# A helical minibinder against a HicA family toxin

The target was a HicA family toxin from a type II toxin-antitoxin system of Chloroflexota. The sequence used may represent a single domain of the protein.

Target sequence: MSKKPEKTFALIFEKPDRNDIDWDDFITLLIYLGASIRQQGGSAHGIKLRNEYAVFHKPHPGHTLYQADLKRIRRFFTNAAIKKVEK

The site had two parts. Strands presented Arg38, Gln40, Gly46, Glu52, Tyr53 and Val55, among others, while a helical stretch offered the positively charged Lys71, Arg72 and Arg75.

Starting minibinder, 90 residues long: GHKKKIIILTIIIKIVRYLQQIFFSLLEMVSEEIKKEKKKGHHGKKSKKKKKKKKRKKIIEYIIEFLDYLLTQLEDALDELEEEEKKEQQ

Folding the sequences together gives this model.
């Protein structure tokens, strides 16, 4: 069972940057928020949320978000006007 | 200050985002066309056309990844300029 979306969102914005946020929990959060997700060639996933678009790569090896991607993920959510995730 | 650079970079970022939106839409269209051809089950005559569409799909995916890389670089640069502008206004 994946983490609740509001928890995953909080972890993504937590400081210092976490290295233990699960990719599947991130995907669950995106689906909860109404995102369209398309797996592109290889590990790449094209994501549309509201009027924002981004590409994120599923981790390989491993299953947690790259710390280097957290800034981009936060920017993506901010640009999509996602300020809070409610249950 | 950096205000002119921030304005110009913001416009550039919007243009590149618009291009990425166009290529995401093209990817959706080509992906749907490939799906429809699978359901028809045509072999032989249509094989060359389907192979060409799959190649085009891969090119579009590559372009989307390039534009995403470019946007990341541009947005990081904008963040740096905005931070520098804030320090100058203290």
């Amino acid at each position: 069972m994946s983490k609740k979306p509001e928890k995953t969102f909080a972890l993504i914005f937590e400081k210092p940057d976490r290295n233990d946020i699960d990719w599947d929990d991130f995907i669950t959060l995106l689906i909860y928020l109404g995102a369209s997700i398309r797996q592109q060639g290889g590990s790449a996933h094209g994501i549309k949320l509201r009027n924002e678009y981004a590409v994120f790569h599923k981790p390989h090896p491993g299953h947690t978000l790259y710390q280097a991607d957290l800034k981009r993920i936060r920017r993506f959510f901010t640009n999509a006007a996602i300020k809070k995730v409610e249950k | 200050g950096h205000k002119k650079k921030i304005i110009i970079l913001t416009i550039i970022i919007k243009i590149v985002r618009y291009l990425q939106q166009i290529f995401f839409s093209l990817l959706e269209m080509v992906s749907e066309e490939i799906k429809k051809e699978k359901k028809k089950g045509h072999h032989g005559k249509k094989s060359k056309k389907k192979k060409k569409k799959k190649k085009r799909k891969k090119i579009i995916e590559y372009i989307i990844e390039f534009l995403d890389y470019l946007l990341t670089q541009l947005e990081d640069a904008l963040d740096e300029l905005e931070e520098e502008e804030k320090k100058e206004q203290q």

The binder's first helix lay against the strands, and its second helix ran from the strands to the basic patch. A script chose the mutations, and each was made on the running best and compared with it. All structures and effects on binding described here were inferred by computation, and none was observed experimentally.

## The basic patch and the face of the strands

The first design changed Asp76 to Tyr in the binder's second helix and was a poorer predicted binder than the start. Asp76 had formed salt bridges with the target's Lys71 and Arg75. The variant could not be placed reliably on the target, so the tyrosine's contacts were unknown, but losing a negative charge beside these basic residues was a plausible cost.

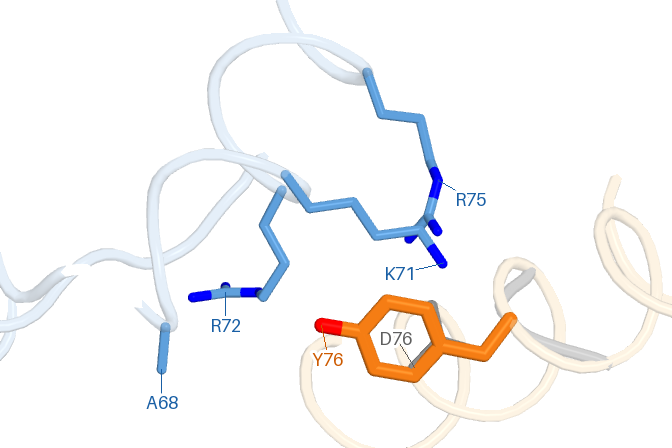
Asp76 to Tyr, with the old side chain in gray, the new one in orange, and the target's Ala68, Lys71, Arg72 and Arg75 in blue. In every panel, a dashed line is a polar contact in that particular model; the text follows the consensus of the predictions, so the two can differ.

In the first helix, Phe24 to Asp was predicted to be severely damaging. The phenyl ring had rested on the target's Gly46 and Tyr53, and with aspartate no dependable binding arrangement emerged. Glycine leaves room on a strand's surface for a flat ring, whereas a short carboxylate would probably cover little of that surface and be costly to remove from water.

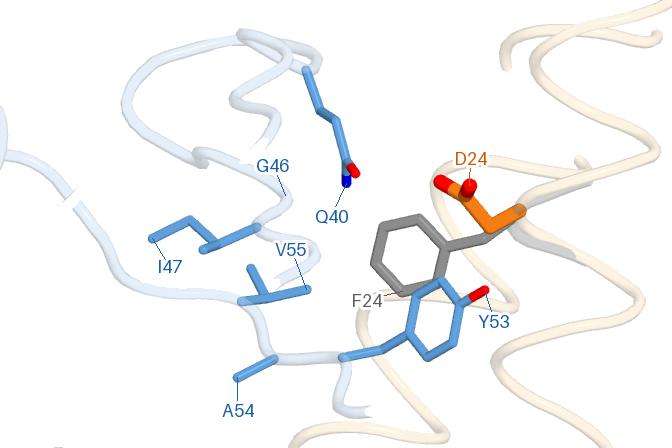
Phe24 to Asp, shown with the target's Gln40, Gly46, Ile47, Tyr53, Ala54 and Val55.

Gln20 to Trp, a turn earlier in the same helix, was computed to be unfavorable. The glutamine had only grazed the target's Tyr53 and Val55, and the variant's position on the target was uncertain. The indole may have been too bulky for the available space.

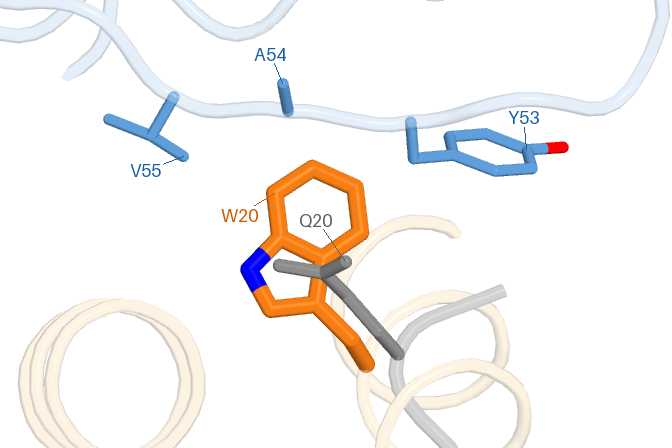
Gln20 to Trp, near the target's Tyr53, Ala54 and Val55.

Shortening an acid in the second helix, Glu75 to Asp, was predicted to be tolerated, with no real gain. Aspartate lay against the target's Arg75 and formed a salt bridge with it, just as glutamate had, suggesting that either length could deliver the charge. The starting design remained the running best.

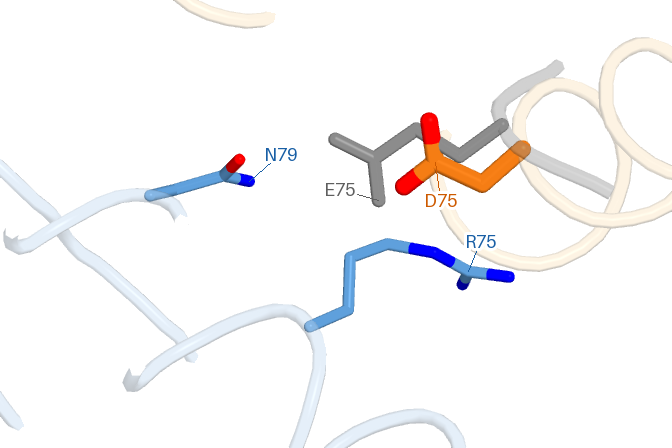
Glu75 to Asp, with the target's Arg75 and Asn79.

## Around the target's Arg38 and Tyr53

Leu27 to Ala, in the first helix, gave a better predicted binder and became the running best. Leucine had pressed against the target's Arg38 and Gln40, whereas alanine only brushed Arg38. That arginine lost its hydrogen bond to the binder's Ser31 and gained a salt bridge with the binder's Glu61, while the binder's Gln20 settled against the target's Tyr53. Removing bulk may have allowed the surrounding residues to find better partners.

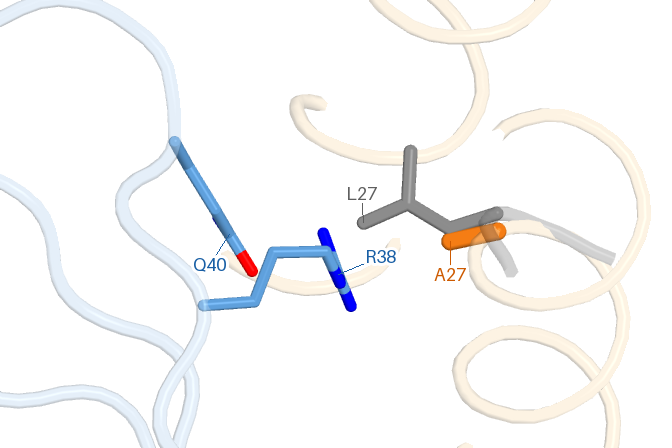
Leu27 to Ala, beside the target's Arg38 and Gln40.

With Ala27 in place, the binder's Phe24 to Leu was expected to hurt greatly. The ring's contacts with the target's Gly46 and Tyr53 gave way to a complex that could not be modelled with confidence. Since leucine is also hydrophobic, the position seemed to depend on the size or flatness of the ring as well as its nonpolar character.

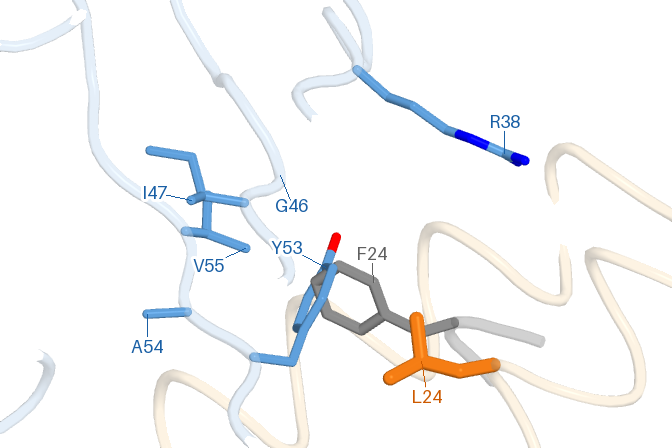
Phe24 to Leu, with the target's Arg38, Gly46, Ile47, Tyr53, Ala54 and Val55.

Another first-helix mutation, Gln21 to Leu, was computed to be strongly unfavorable. Both side chains lay against the target's Tyr53. Elsewhere, the binder's Phe24 gained contact with the target's Lys48, and the target's Arg38 regained its hydrogen bond to the binder's Ser31 but also came close to the positive charge of the binder's Lys57. That repulsion, or the loss of the polar amide, may have contributed, though the contacts did not clearly explain so large an effect.

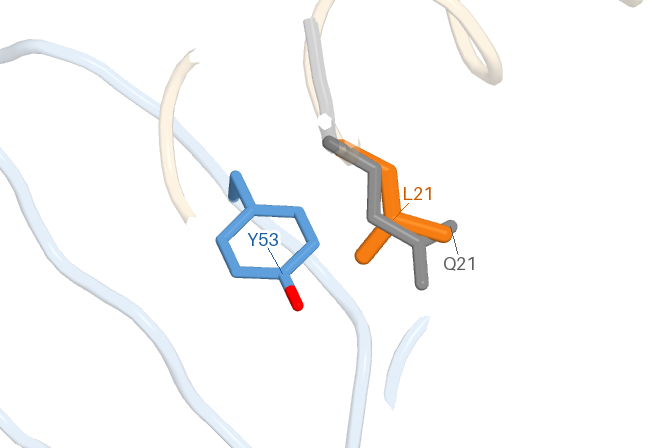
Gln21 to Leu, next to the target's Tyr53.

Further along that helix, Glu28 to Asp was computed to be neutral and was not kept. Glutamate had made no lasting contact with the target, while aspartate formed a salt bridge with the target's Arg38. An ion pair can return little more than it costs in lost hydration, which may have been the case here.

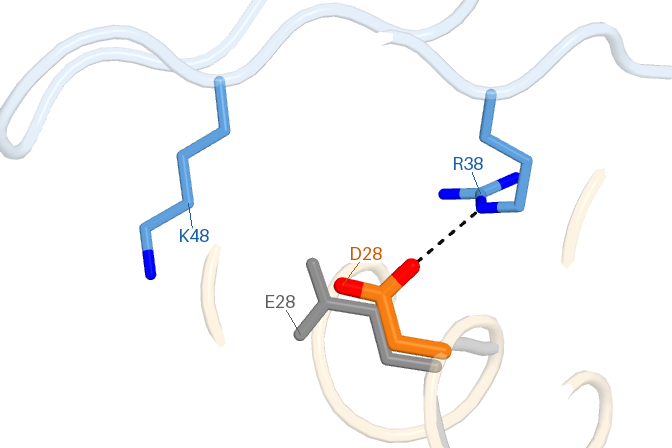
Glu28 to Asp, with the target's Arg38 and Lys48.

Glu65 to Lys reversed a charge in the second helix and produced a much poorer predicted binder. Glutamate had lightly touched the target's Gln40, Gly41, Ala44, Val55 and His57, but lysine skimmed only His57, and the binder shifted on the target. Its Gln20 moved from the target's Tyr53 to Val55, and its Phe24 met the target's Arg38 and Gln39. Its Glu61 lost the salt bridge to Arg38, and its Asp68 lost a hydrogen bond to the backbone of Val55. Despite its faint contacts, Glu65 seemed to help keep the helices aligned on the site.

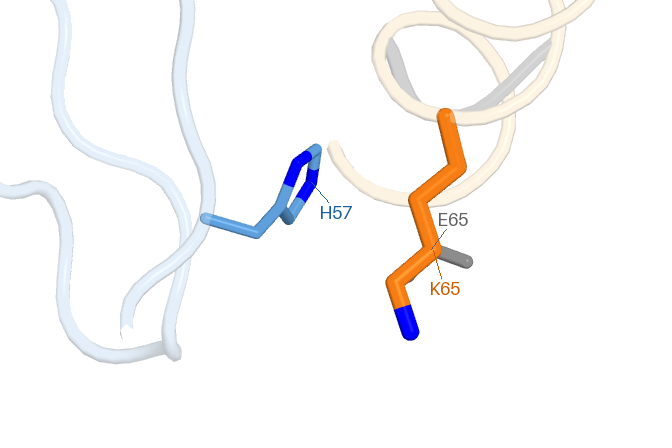
Glu65 to Lys, shown with the target's His57.

Placing a large side chain in the first helix, Ala27 to Tyr, was predicted to be highly damaging. Where alanine had hardly reached the target's Arg38, tyrosine leaned on both Arg38 and Gln40. The binder's Glu28 also came against Arg38, and the salt bridge from the binder's Glu61 disappeared. That bridge had been absent with leucine too, suggesting that bulk at position 27 kept the arginine from a more useful pairing.

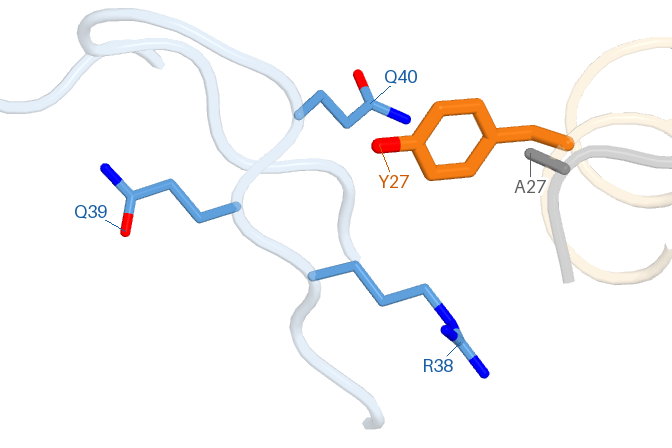
Ala27 to Tyr, beside the target's Arg38, Gln39 and Gln40.

The binder's Phe24 to Asp, tried this time with Ala27 present, was again expected to hurt badly. Without the ring on the target's Gly46 and Tyr53, no trustworthy placement was found. Whatever Ala27 contributed apparently could not make up for that loss.

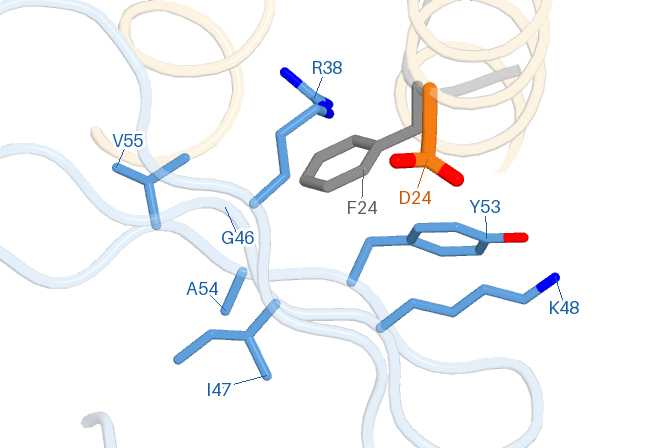
Phe24 to Asp, among target residues including Arg38, Gly46, Ile47, Lys48 and Tyr53.

## The target's Glu52 and the periphery of the interface

Arg17 to Lys, in the first helix, was predicted to be strongly advantageous, and it joined Ala27 in the running best. Lysine kept the salt bridge that arginine had made with the target's Glu52, and the binder's Glu75 gained a hydrogen bond to the target's Asn79. The smaller charged group may have let this end of the interface seat better, although such modest changes only partly accounted for the size of the gain.

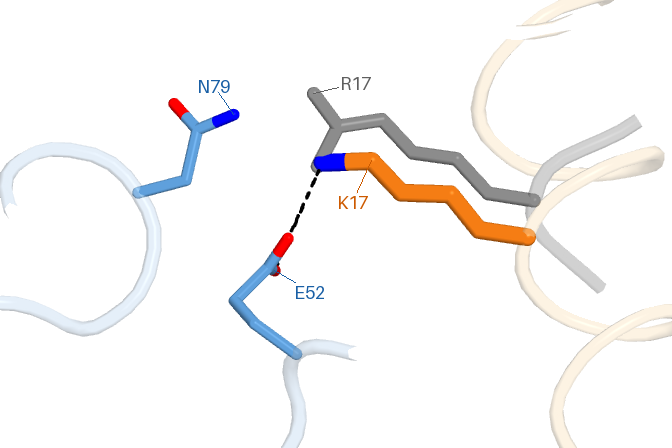
Arg17 to Lys, with the target's Glu52 and Asn79.

In a loop of the binder, Gly44 to Pro was expected neither to help nor to hurt and was not carried forward. Neither residue made a persistent contact with the target. Proline restricts the backbone far more than glycine does, but any stiffening here seemed to matter little to the interface.

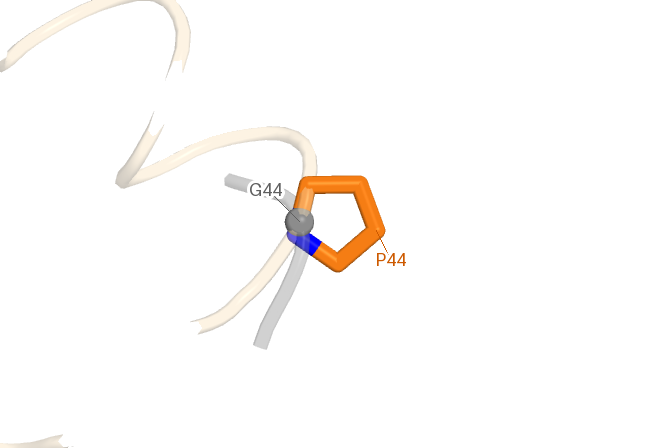
Gly44 to Pro, with no target residue near enough to be drawn.

The design carrying Leu71 to Val in the second helix was computed to be favorable and became the running best. Neither leucine nor valine steadily touched the target, and the only new feature was that the binder's Glu75 approached the like-charged Glu52 of the target. These contacts did not explain the gain. A change in packing within the binder was one possibility.

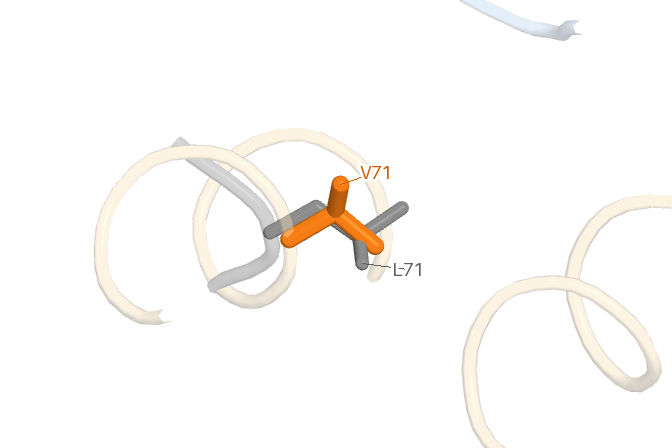
Leu71 to Val, with no target residue within drawing distance.

## The strand surface near the target's Arg38 and Gln40

On the binder carrying Lys17, Ala27 and Val71, Phe24 to His was computed to be very unfavorable. Phenylalanine had covered the target's Gly46, Ile47 and Tyr53, whereas histidine lay against Arg38 and Gln40 and formed a hydrogen bond with the latter. The binder's Asp79 gained a salt bridge to the target's Lys71, but its Glu61, Asp68 and Glu75 lost their respective contacts with the target's Arg38, Ala54 and Asn79. The smaller, more polar ring seemed to prefer polar neighbors, so aromaticity alone was probably insufficient.

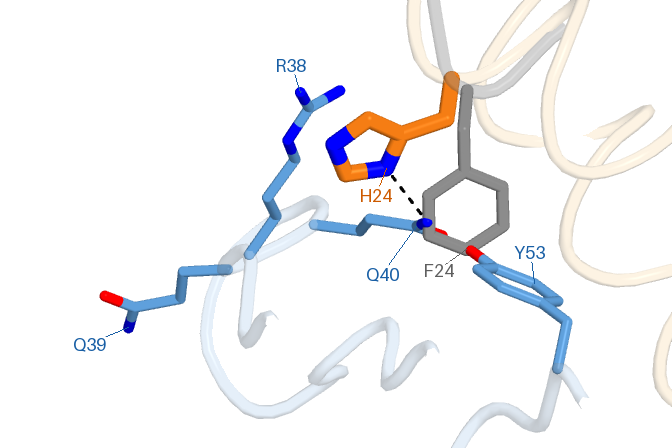
Phe24 to His, with the target's Arg38, Gln39, Gln40 and Tyr53.

Lys57 to Met, in the second helix, was predicted to be tolerated without benefit, leaving the running best unchanged. Lysine had no stable partner on the target, and methionine made only glancing contact with the target's Arg38. The position was probably too peripheral in this design for removal of its charge to matter.

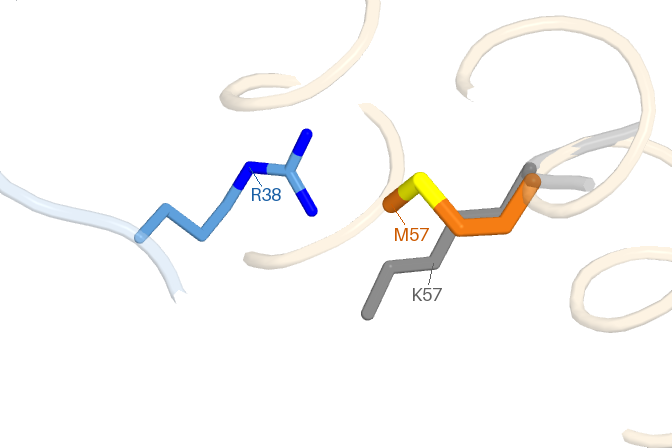
Lys57 to Met, near the target's Arg38.

## The interface as a whole

The best design overall combined Leu27 to Ala, Arg17 to Lys and Leu71 to Val. It was a far better predicted binder than the start, and its interface was modelled with confidence.

Final sequence: GHKKKIIILTIIIKIVKYLQQIFFSLAEMVSEEIKKEKKKGHHGKKSKKKKKKKKRKKIIEYIIEFLDYLVTQLEDALDELEEEEKKEQQ

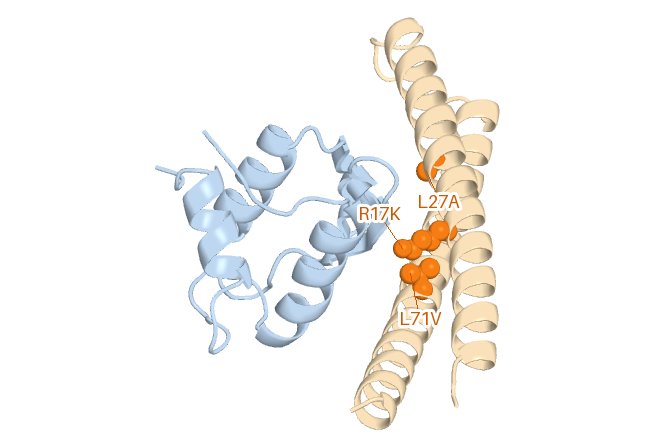
The whole final complex, with the target in pale blue, the binder in pale orange, and the side chains that differ from the start as orange spheres.

On the binder's first helix, the predictions favored phenylalanine at position 24, lying over the target's Gly46, Ile47 and Tyr53, with glutamines at positions 20 and 21 also against Tyr53. They preferred lysine to arginine at position 17, opposite the target's Glu52. At position 27 they favored the small alanine, which appeared to leave the target's Arg38 free to pair with the binder's Glu61.

On the second helix, the favored design presented an acidic face. Its Glu61 and Glu65 faced the strands, its Asp68 linked the backbone of the target's Val55 with Arg72, and its Thr72 rested on that same arginine. Its Glu75, Asp76 and Asp79 met the basic patch, with either acid acceptable at position 75. Valine was preferred to leucine at position 71, for reasons that remained unclear.

The predictions argued against replacing the binder's Phe24 with aspartate, leucine or histidine, adding bulk at positions 20 or 27, putting leucine at position 21, and giving up the negative charge at positions 65 or 76. Overall, they favored a nonpolar ring on the target's strands, room around its Arg38, and carboxylates opposite its basic helix.